Biochemist: The target is a DUF4440 domain-containing protein from Clostridium: MLEKTILNLEKQLLDPVVRKTPEKLREFLSEDFIEFCSSGTIYRYNPNDTFFEENVSFKIMNFTCAELTEGYALATYKVDKIYEKENTIKSSIRSSIWKLIDSKWKMIFHQGTLIK

The starting nanobody, numbered sequentially, is: ELQLVESGGGLVQAGGSLTVSCAASGDLSNATKAGWSRQAPGKERELVAEIKNSGTTNYADTVKGRFTISRDNAKNTLYLQMNSLKPEDTAMYYCAALLIFFSISSEHWGQGTQVTVSG

All structures and binding outcomes here are predicted rather than measured.

What does tyrosine in place of Asn30, in CDR1, do?

Structural biologist: Predicted binding is much weaker. Asn30 rests against the target's Tyr43 and hydrogen-bonds to its Arg44 backbone. The mutant has no reliable placement, perhaps because a bulky ring cannot reproduce that short polar link.

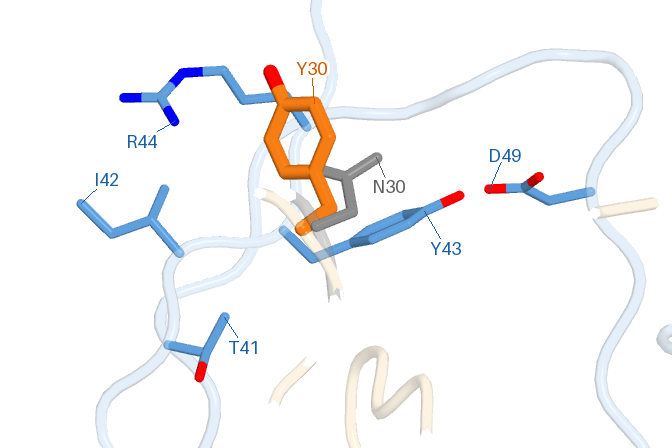
Tyrosine (orange) in place of Asn30 (gray), overlaid on the parent's pose near target Tyr43 and Arg44 (blue). Dashes in these pictures mark polar contacts in a single prediction; the text counts only contacts that most of the models share.

Biochemist: And tyrosine in place of Ser105, in CDR3?

Structural biologist: The modelled interface improves, and this mutant becomes the parent. Either residue bonds through its backbone to target Glu53, so the contacts don't explain the gain.

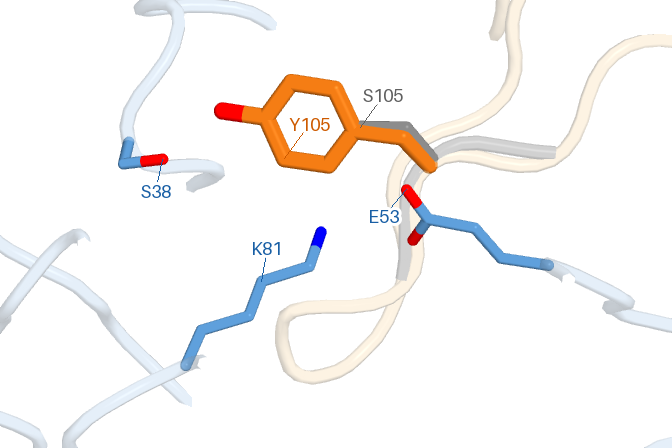
Tyrosine in place of Ser105, with target Ser38, Glu53 and Lys81.

Biochemist: What about alanine in place of Gly26, in CDR1?

Structural biologist: It is expected to hurt badly. Both residues only graze target Asn46, while contacts shift elsewhere, with binder Phe101 reaching target Arg19. Glycine may permit a loop shape that alanine strains.

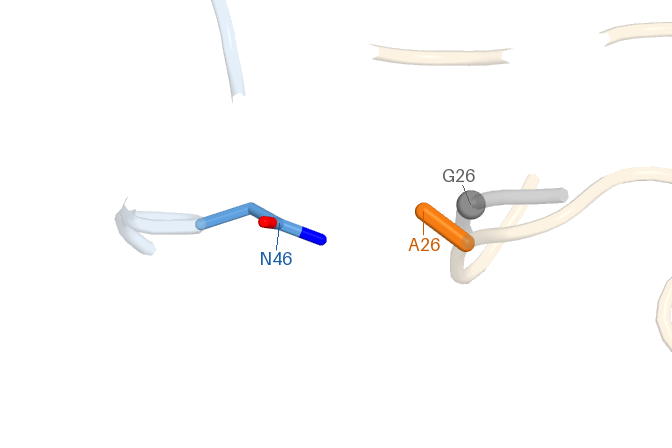
Alanine in place of Gly26, beside target Asn46.

Biochemist: Tryptophan in place of Ser103, in CDR3?

Structural biologist: That is predicted to destabilize the complex severely. Ser103 touches the target's Phe58 and hydrogen-bonds to its Lys81 and Arg94. No dependable pose emerges with tryptophan, whose rigid rings probably need too much room.

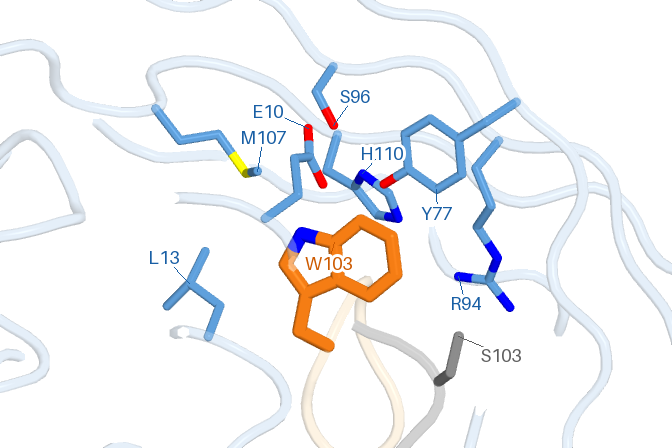
Tryptophan in place of Ser103, overlaid on the parent's pose near target Tyr77, Arg94 and His110.

Biochemist: How does arginine in place of Tyr105 fare?

Structural biologist: Predicted binding is weaker, so tyrosine stays. The backbone bond to target Glu53 survives, but binder Thr32 and Phe102 lose packing against target Ser39 and Glu10, respectively. The added positive charge may sit poorly near target Lys81.

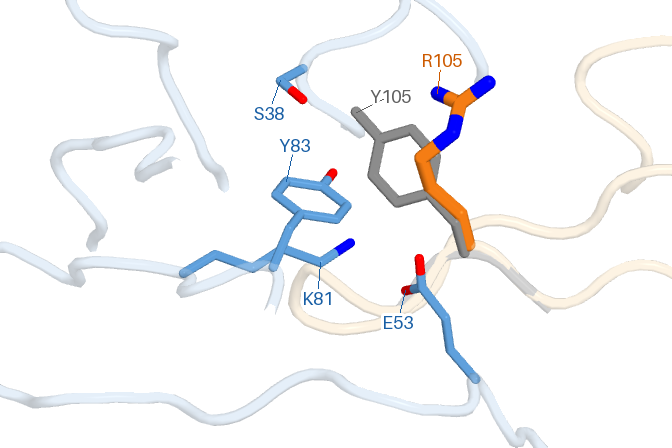
Arginine in place of Tyr105, with target Glu53, Lys81 and Tyr83.

Biochemist: Suppose we combine glutamate in place of Thr32, isoleucine in place of Phe102 and glutamine in place of Ser103?

Structural biologist: The modelled interface deteriorates sharply, leaving no convincing pose. In the parent, CDR1's Thr32 hydrogen-bonds to target Ser39 and Thr41, while CDR3's Phe102 nestles among target Glu10, Leu13, Leu14, Met107 and His110. Isoleucine, branched near the backbone, might fit there poorly, but no single mutation can be blamed.

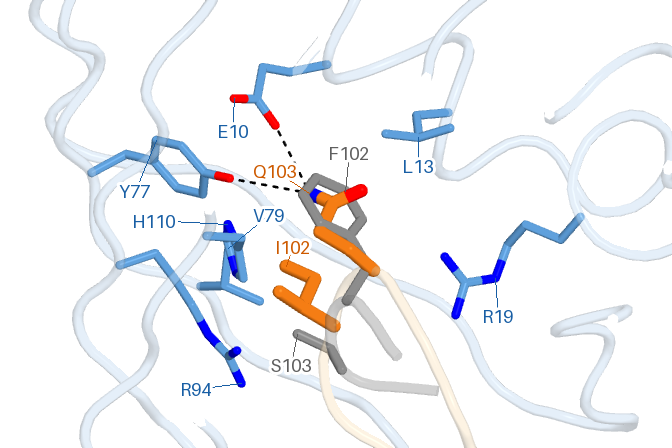
Isoleucine in place of Phe102 and glutamine in place of Ser103, with target Leu13, Arg94 and His110.

Biochemist: What of leucine in place of Phe101, glycine in place of Ser103 and serine in place of Tyr105?

Structural biologist: Together they are predicted to be very harmful. Phe101, in CDR3, fills a hydrophobic pocket of target Leu25, Leu29, Phe33, Tyr43 and Phe51, and leucine no longer reaches Leu25, Leu29 or Phe33. Gly103 loses target Phe58 and Arg94, though the backbone bonds at 103 and 105 persist.

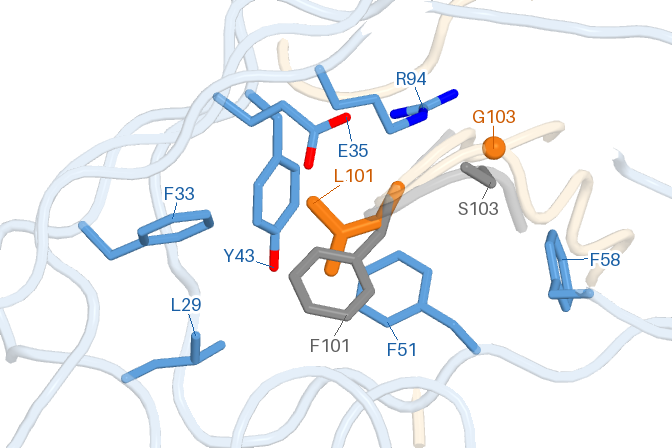
Leucine in place of Phe101 and glycine in place of Ser103, with target Leu29, Phe33, Phe51 and Arg94.

Biochemist: And leucine in place of Phe101 alone?

Structural biologist: Predicted binding is far weaker, and the nanobody cannot be placed with confidence. That pocket apparently needs the reach and broad face of an aromatic ring. This mutation could account for the preceding result.

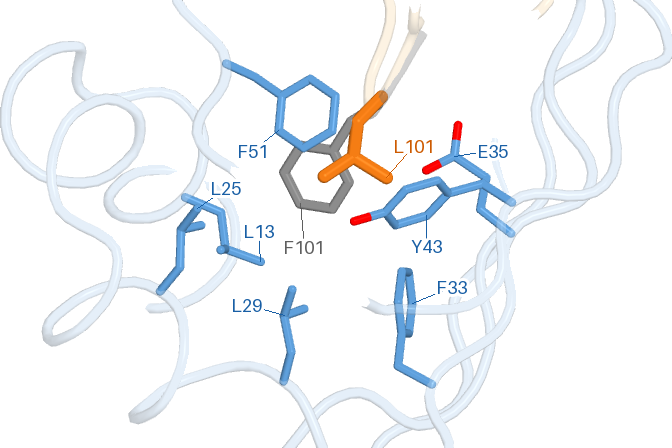
Leucine in place of Phe101, with target Leu25, Leu29, Phe33 and Phe51.

Biochemist: How about arginine in place of Asn53, leucine in place of Phe102 and glutamate in place of Ser103?

Structural biologist: The set is predicted to be harmless but no better, so the parent stands. Position 53, in CDR2, skims target Thr41 either way. Leu102 loses target Glu10 and Met107 but adds a backbone bond to Arg94. Glu103 leaves target Phe58, lies against Arg94 and bonds to Ser38. Gains and losses may cancel.

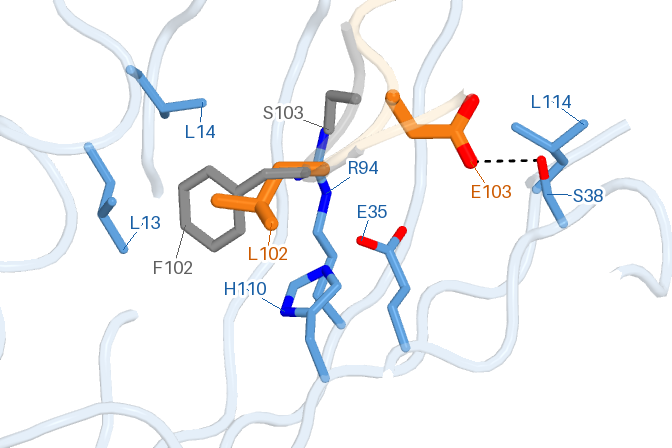
Leucine in place of Phe102 and glutamate in place of Ser103, with target Leu13, Ser38 and Arg94.

Biochemist: Threonine in place of Ser106, in CDR3?

Structural biologist: The modelled interface deteriorates greatly. Both residues touch target Phe51 and bond to the Phe52 backbone, and only binder Phe102's contact with target Glu10 disappears. The extra methyl may crowd the site, but the contacts don't explain so large a loss.

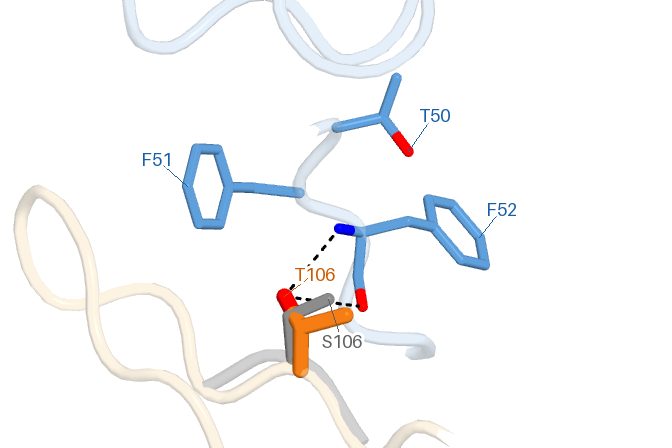
Threonine in place of Ser106, with target Thr50, Phe51 and Phe52.

Biochemist: What does leucine in place of Phe102 do by itself?

Structural biologist: It is predicted to stabilize the complex, and is carried forward. Leucine gives up target Glu10 and Met107, keeps Leu13, Leu14 and His110, and bonds through its backbone to Arg94 as well as Glu35. Binder Phe101 trades target Tyr43 for Leu13. A smaller hydrophobic side chain may let the loop settle better.

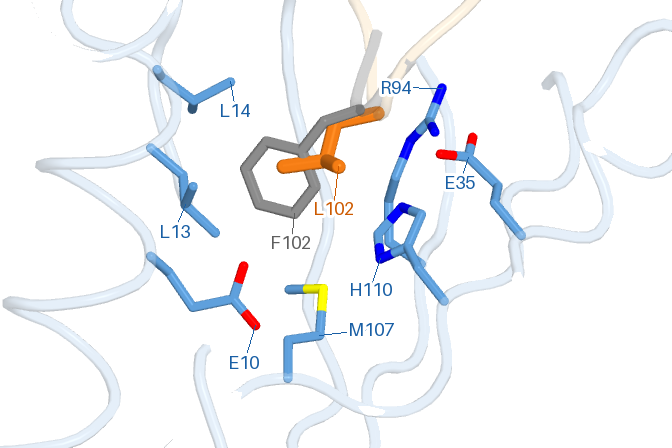
Leucine in place of Phe102, with target Leu13, Glu35, Arg94 and His110.

Biochemist: And glutamate in place of Thr32 on its own?

Structural biologist: Predicted binding is about the same, so the parent keeps threonine. Glutamate loses the packing against target Ser39 but still hydrogen-bonds to Ser39 and Thr41, which seems to suffice.

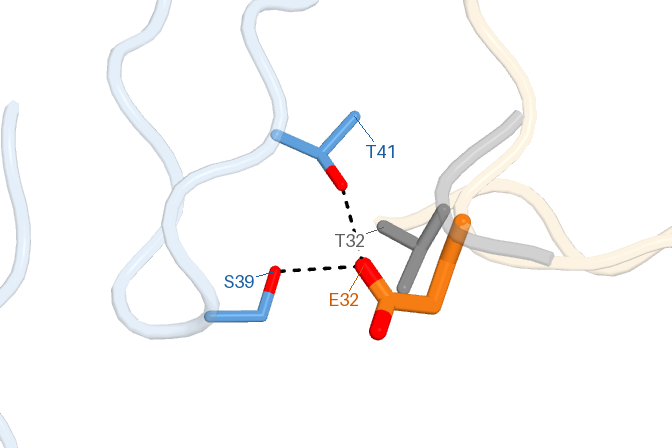
Glutamate in place of Thr32, with target Ser39 and Thr41.

Biochemist: What if glutamate in place of Thr32 comes with glycine in place of Ser103 and serine in place of Tyr105?

Structural biologist: That is expected to help, and all three enter the parent. Glu32 bonds as it did alone. Gly103 sheds target Phe58 and Arg94, while the backbone bonds from 103 and 105 to target Lys81 and Glu53 remain. Glycine's flexibility might ease the loop's fit, but no mutant isolates it.

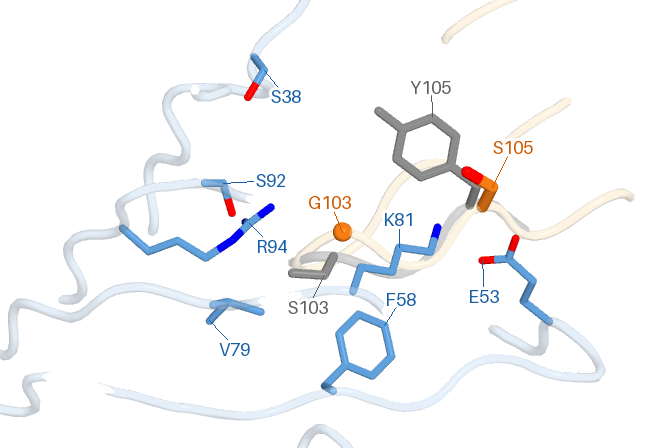
Glycine in place of Ser103 and serine in place of Tyr105, with target Glu53, Phe58, Lys81 and Arg94.

Biochemist: Leucine in place of Asn53?

Structural biologist: This is predicted to be harmful. Asn53 lies against target Thr41 in this parent, whereas leucine hardly reaches it, and a new bond from binder His108 to the target's Thr50 backbone doesn't compensate. A polar residue may better suit the neighbouring threonine.

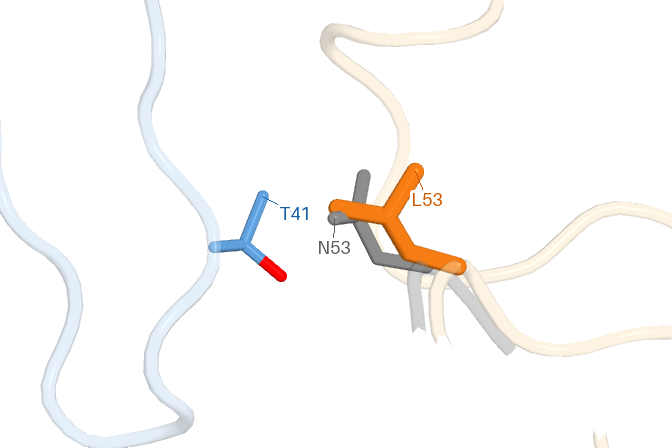
Leucine in place of Asn53, beside target Thr41.

Biochemist: Take valine in place of Ala31, glycine in place of Leu102 and leucine in place of Ile104. What happens?

Structural biologist: Predicted binding is much weaker, with no trustworthy pose. In the parent, CDR1's Ala31 merely brushes target Thr41, while CDR3's Ile104 sits among target Arg19, Phe51, Phe52 and Phe58. Removing the side chain at 102 and reshaping 104 could both cost hydrophobic packing, but the three effects can't be separated.

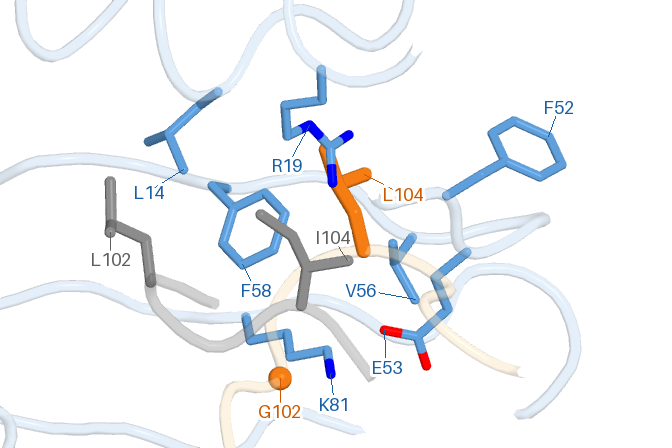
Leucine in place of Ile104 and glycine in place of Leu102, overlaid on the parent's pose near target Leu14, Arg19, Phe52 and Phe58.

Biochemist: Serine in place of Thr56, in CDR2?

Structural biologist: The modelled interface is essentially unchanged, and threonine stays. Neither residue makes lasting contact with the target, so the methyl probably matters little.

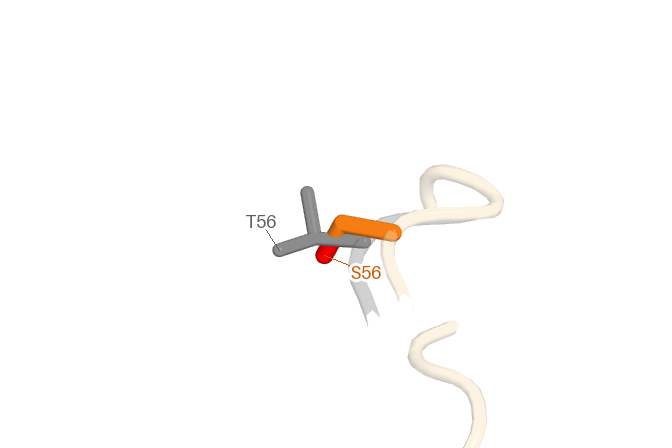
Serine in place of Thr56, with no target residue nearby.

Biochemist: What about glycine in place of Glu32?

Structural biologist: It is expected to hurt. The hydrogen bonds to target Ser39 and Thr41 vanish, and binder Asn53 loses its packing against Thr41. Threonine and glutamate both supply those bonds, which suggests they help anchor CDR1.

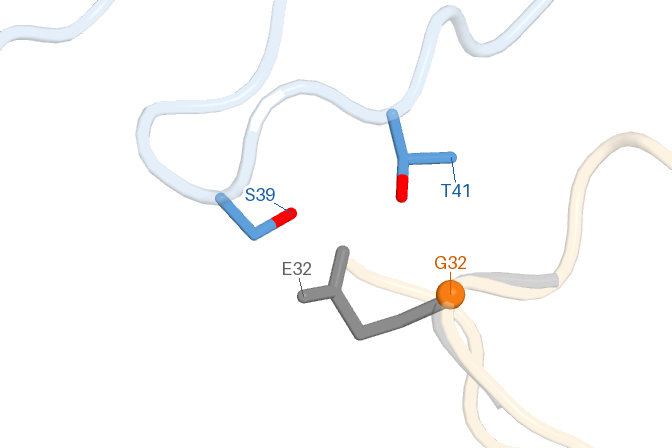
Glycine in place of Glu32, with target Ser39 and Thr41.

Biochemist: And aspartate in place of Glu32, phenylalanine in place of Leu102 and glutamate in place of Gly103?

Structural biologist: They are predicted to destabilize the complex. Asp32 retains the hydrogen bonds, Phe102 exchanges target Leu13 for Glu10, Leu14 and Tyr77, and Glu103 gains a salt bridge to target Arg94. Added contacts evidently need not help. The loss fits the earlier preference for leucine at 102, though the other mutations may contribute.

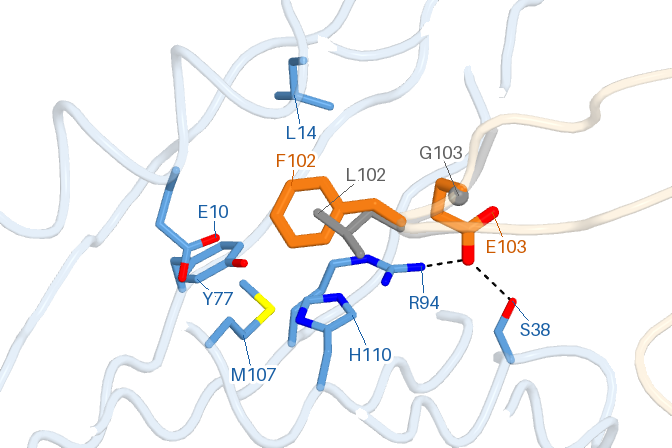
Phenylalanine in place of Leu102 and glutamate in place of Gly103, with target Glu10, Leu14, Tyr77 and Arg94.

Biochemist: Tyrosine in place of Ser106?

Structural biologist: The modelled interface deteriorates severely. Serine tucks against target Phe51 and bonds to the Phe52 backbone, while tyrosine yields no reliable pose. Together with the threonine result, this suggests very little spare room.

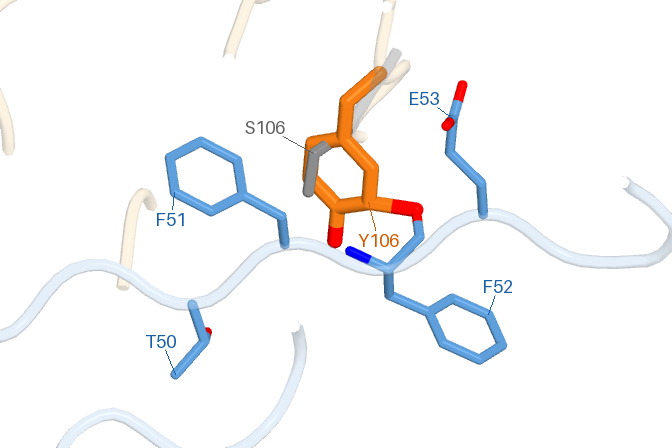
Tyrosine in place of Ser106, with target Phe51, Phe52 and Glu53.

Biochemist: Which design comes out best overall?

Structural biologist: The one with glutamate in place of Thr32, leucine in place of Phe102 and glycine in place of Ser103, with position 105 back to serine. Its predicted binding is far stronger than the starting nanobody's, and its interface is modelled confidently: ELQLVESGGGLVQAGGSLTVSCAASGDLSNAEKAGWSRQAPGKERELVAEIKNSGTTNYADTVKGRFTISRDNAKNTLYLQMNSLKPEDTAMYYCAALLIFLGISSEHWGQGTQVTVSG

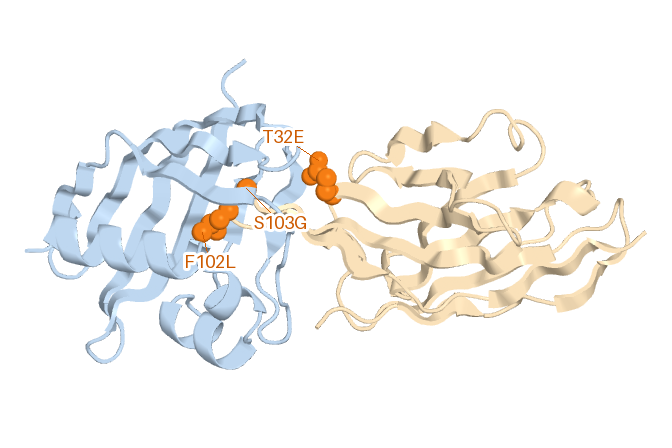
The whole final complex, target pale blue and binder pale orange, with side chains that differ from the start as orange spheres.

Biochemist: So what does this target want from a binder?

Structural biologist: The predictions favor a hydrophobic CDR3, with aromatic Phe101 in the pocket around target Leu25, Leu29 and Phe33, and leucine at 102 against target Leu13, Met107 and His110. Binder Leu99, Ile100 and Ile104 add packing, though none is varied alone. Backbone bonds from 102, 103 and 105 hold the loop to target Glu35, Lys81 and Glu53.

Around that core, they favor little Ser106, flexible Gly26, asparagine at 30 and 53, and a hydrogen-bonding side chain at 32. Glycine at 103 is supported only in combination. They disfavor large rings at 30, 103 or 106, even an extra methyl at 26 or 106, leucine at 53 or 101, glycine at 32 and arginine at 105.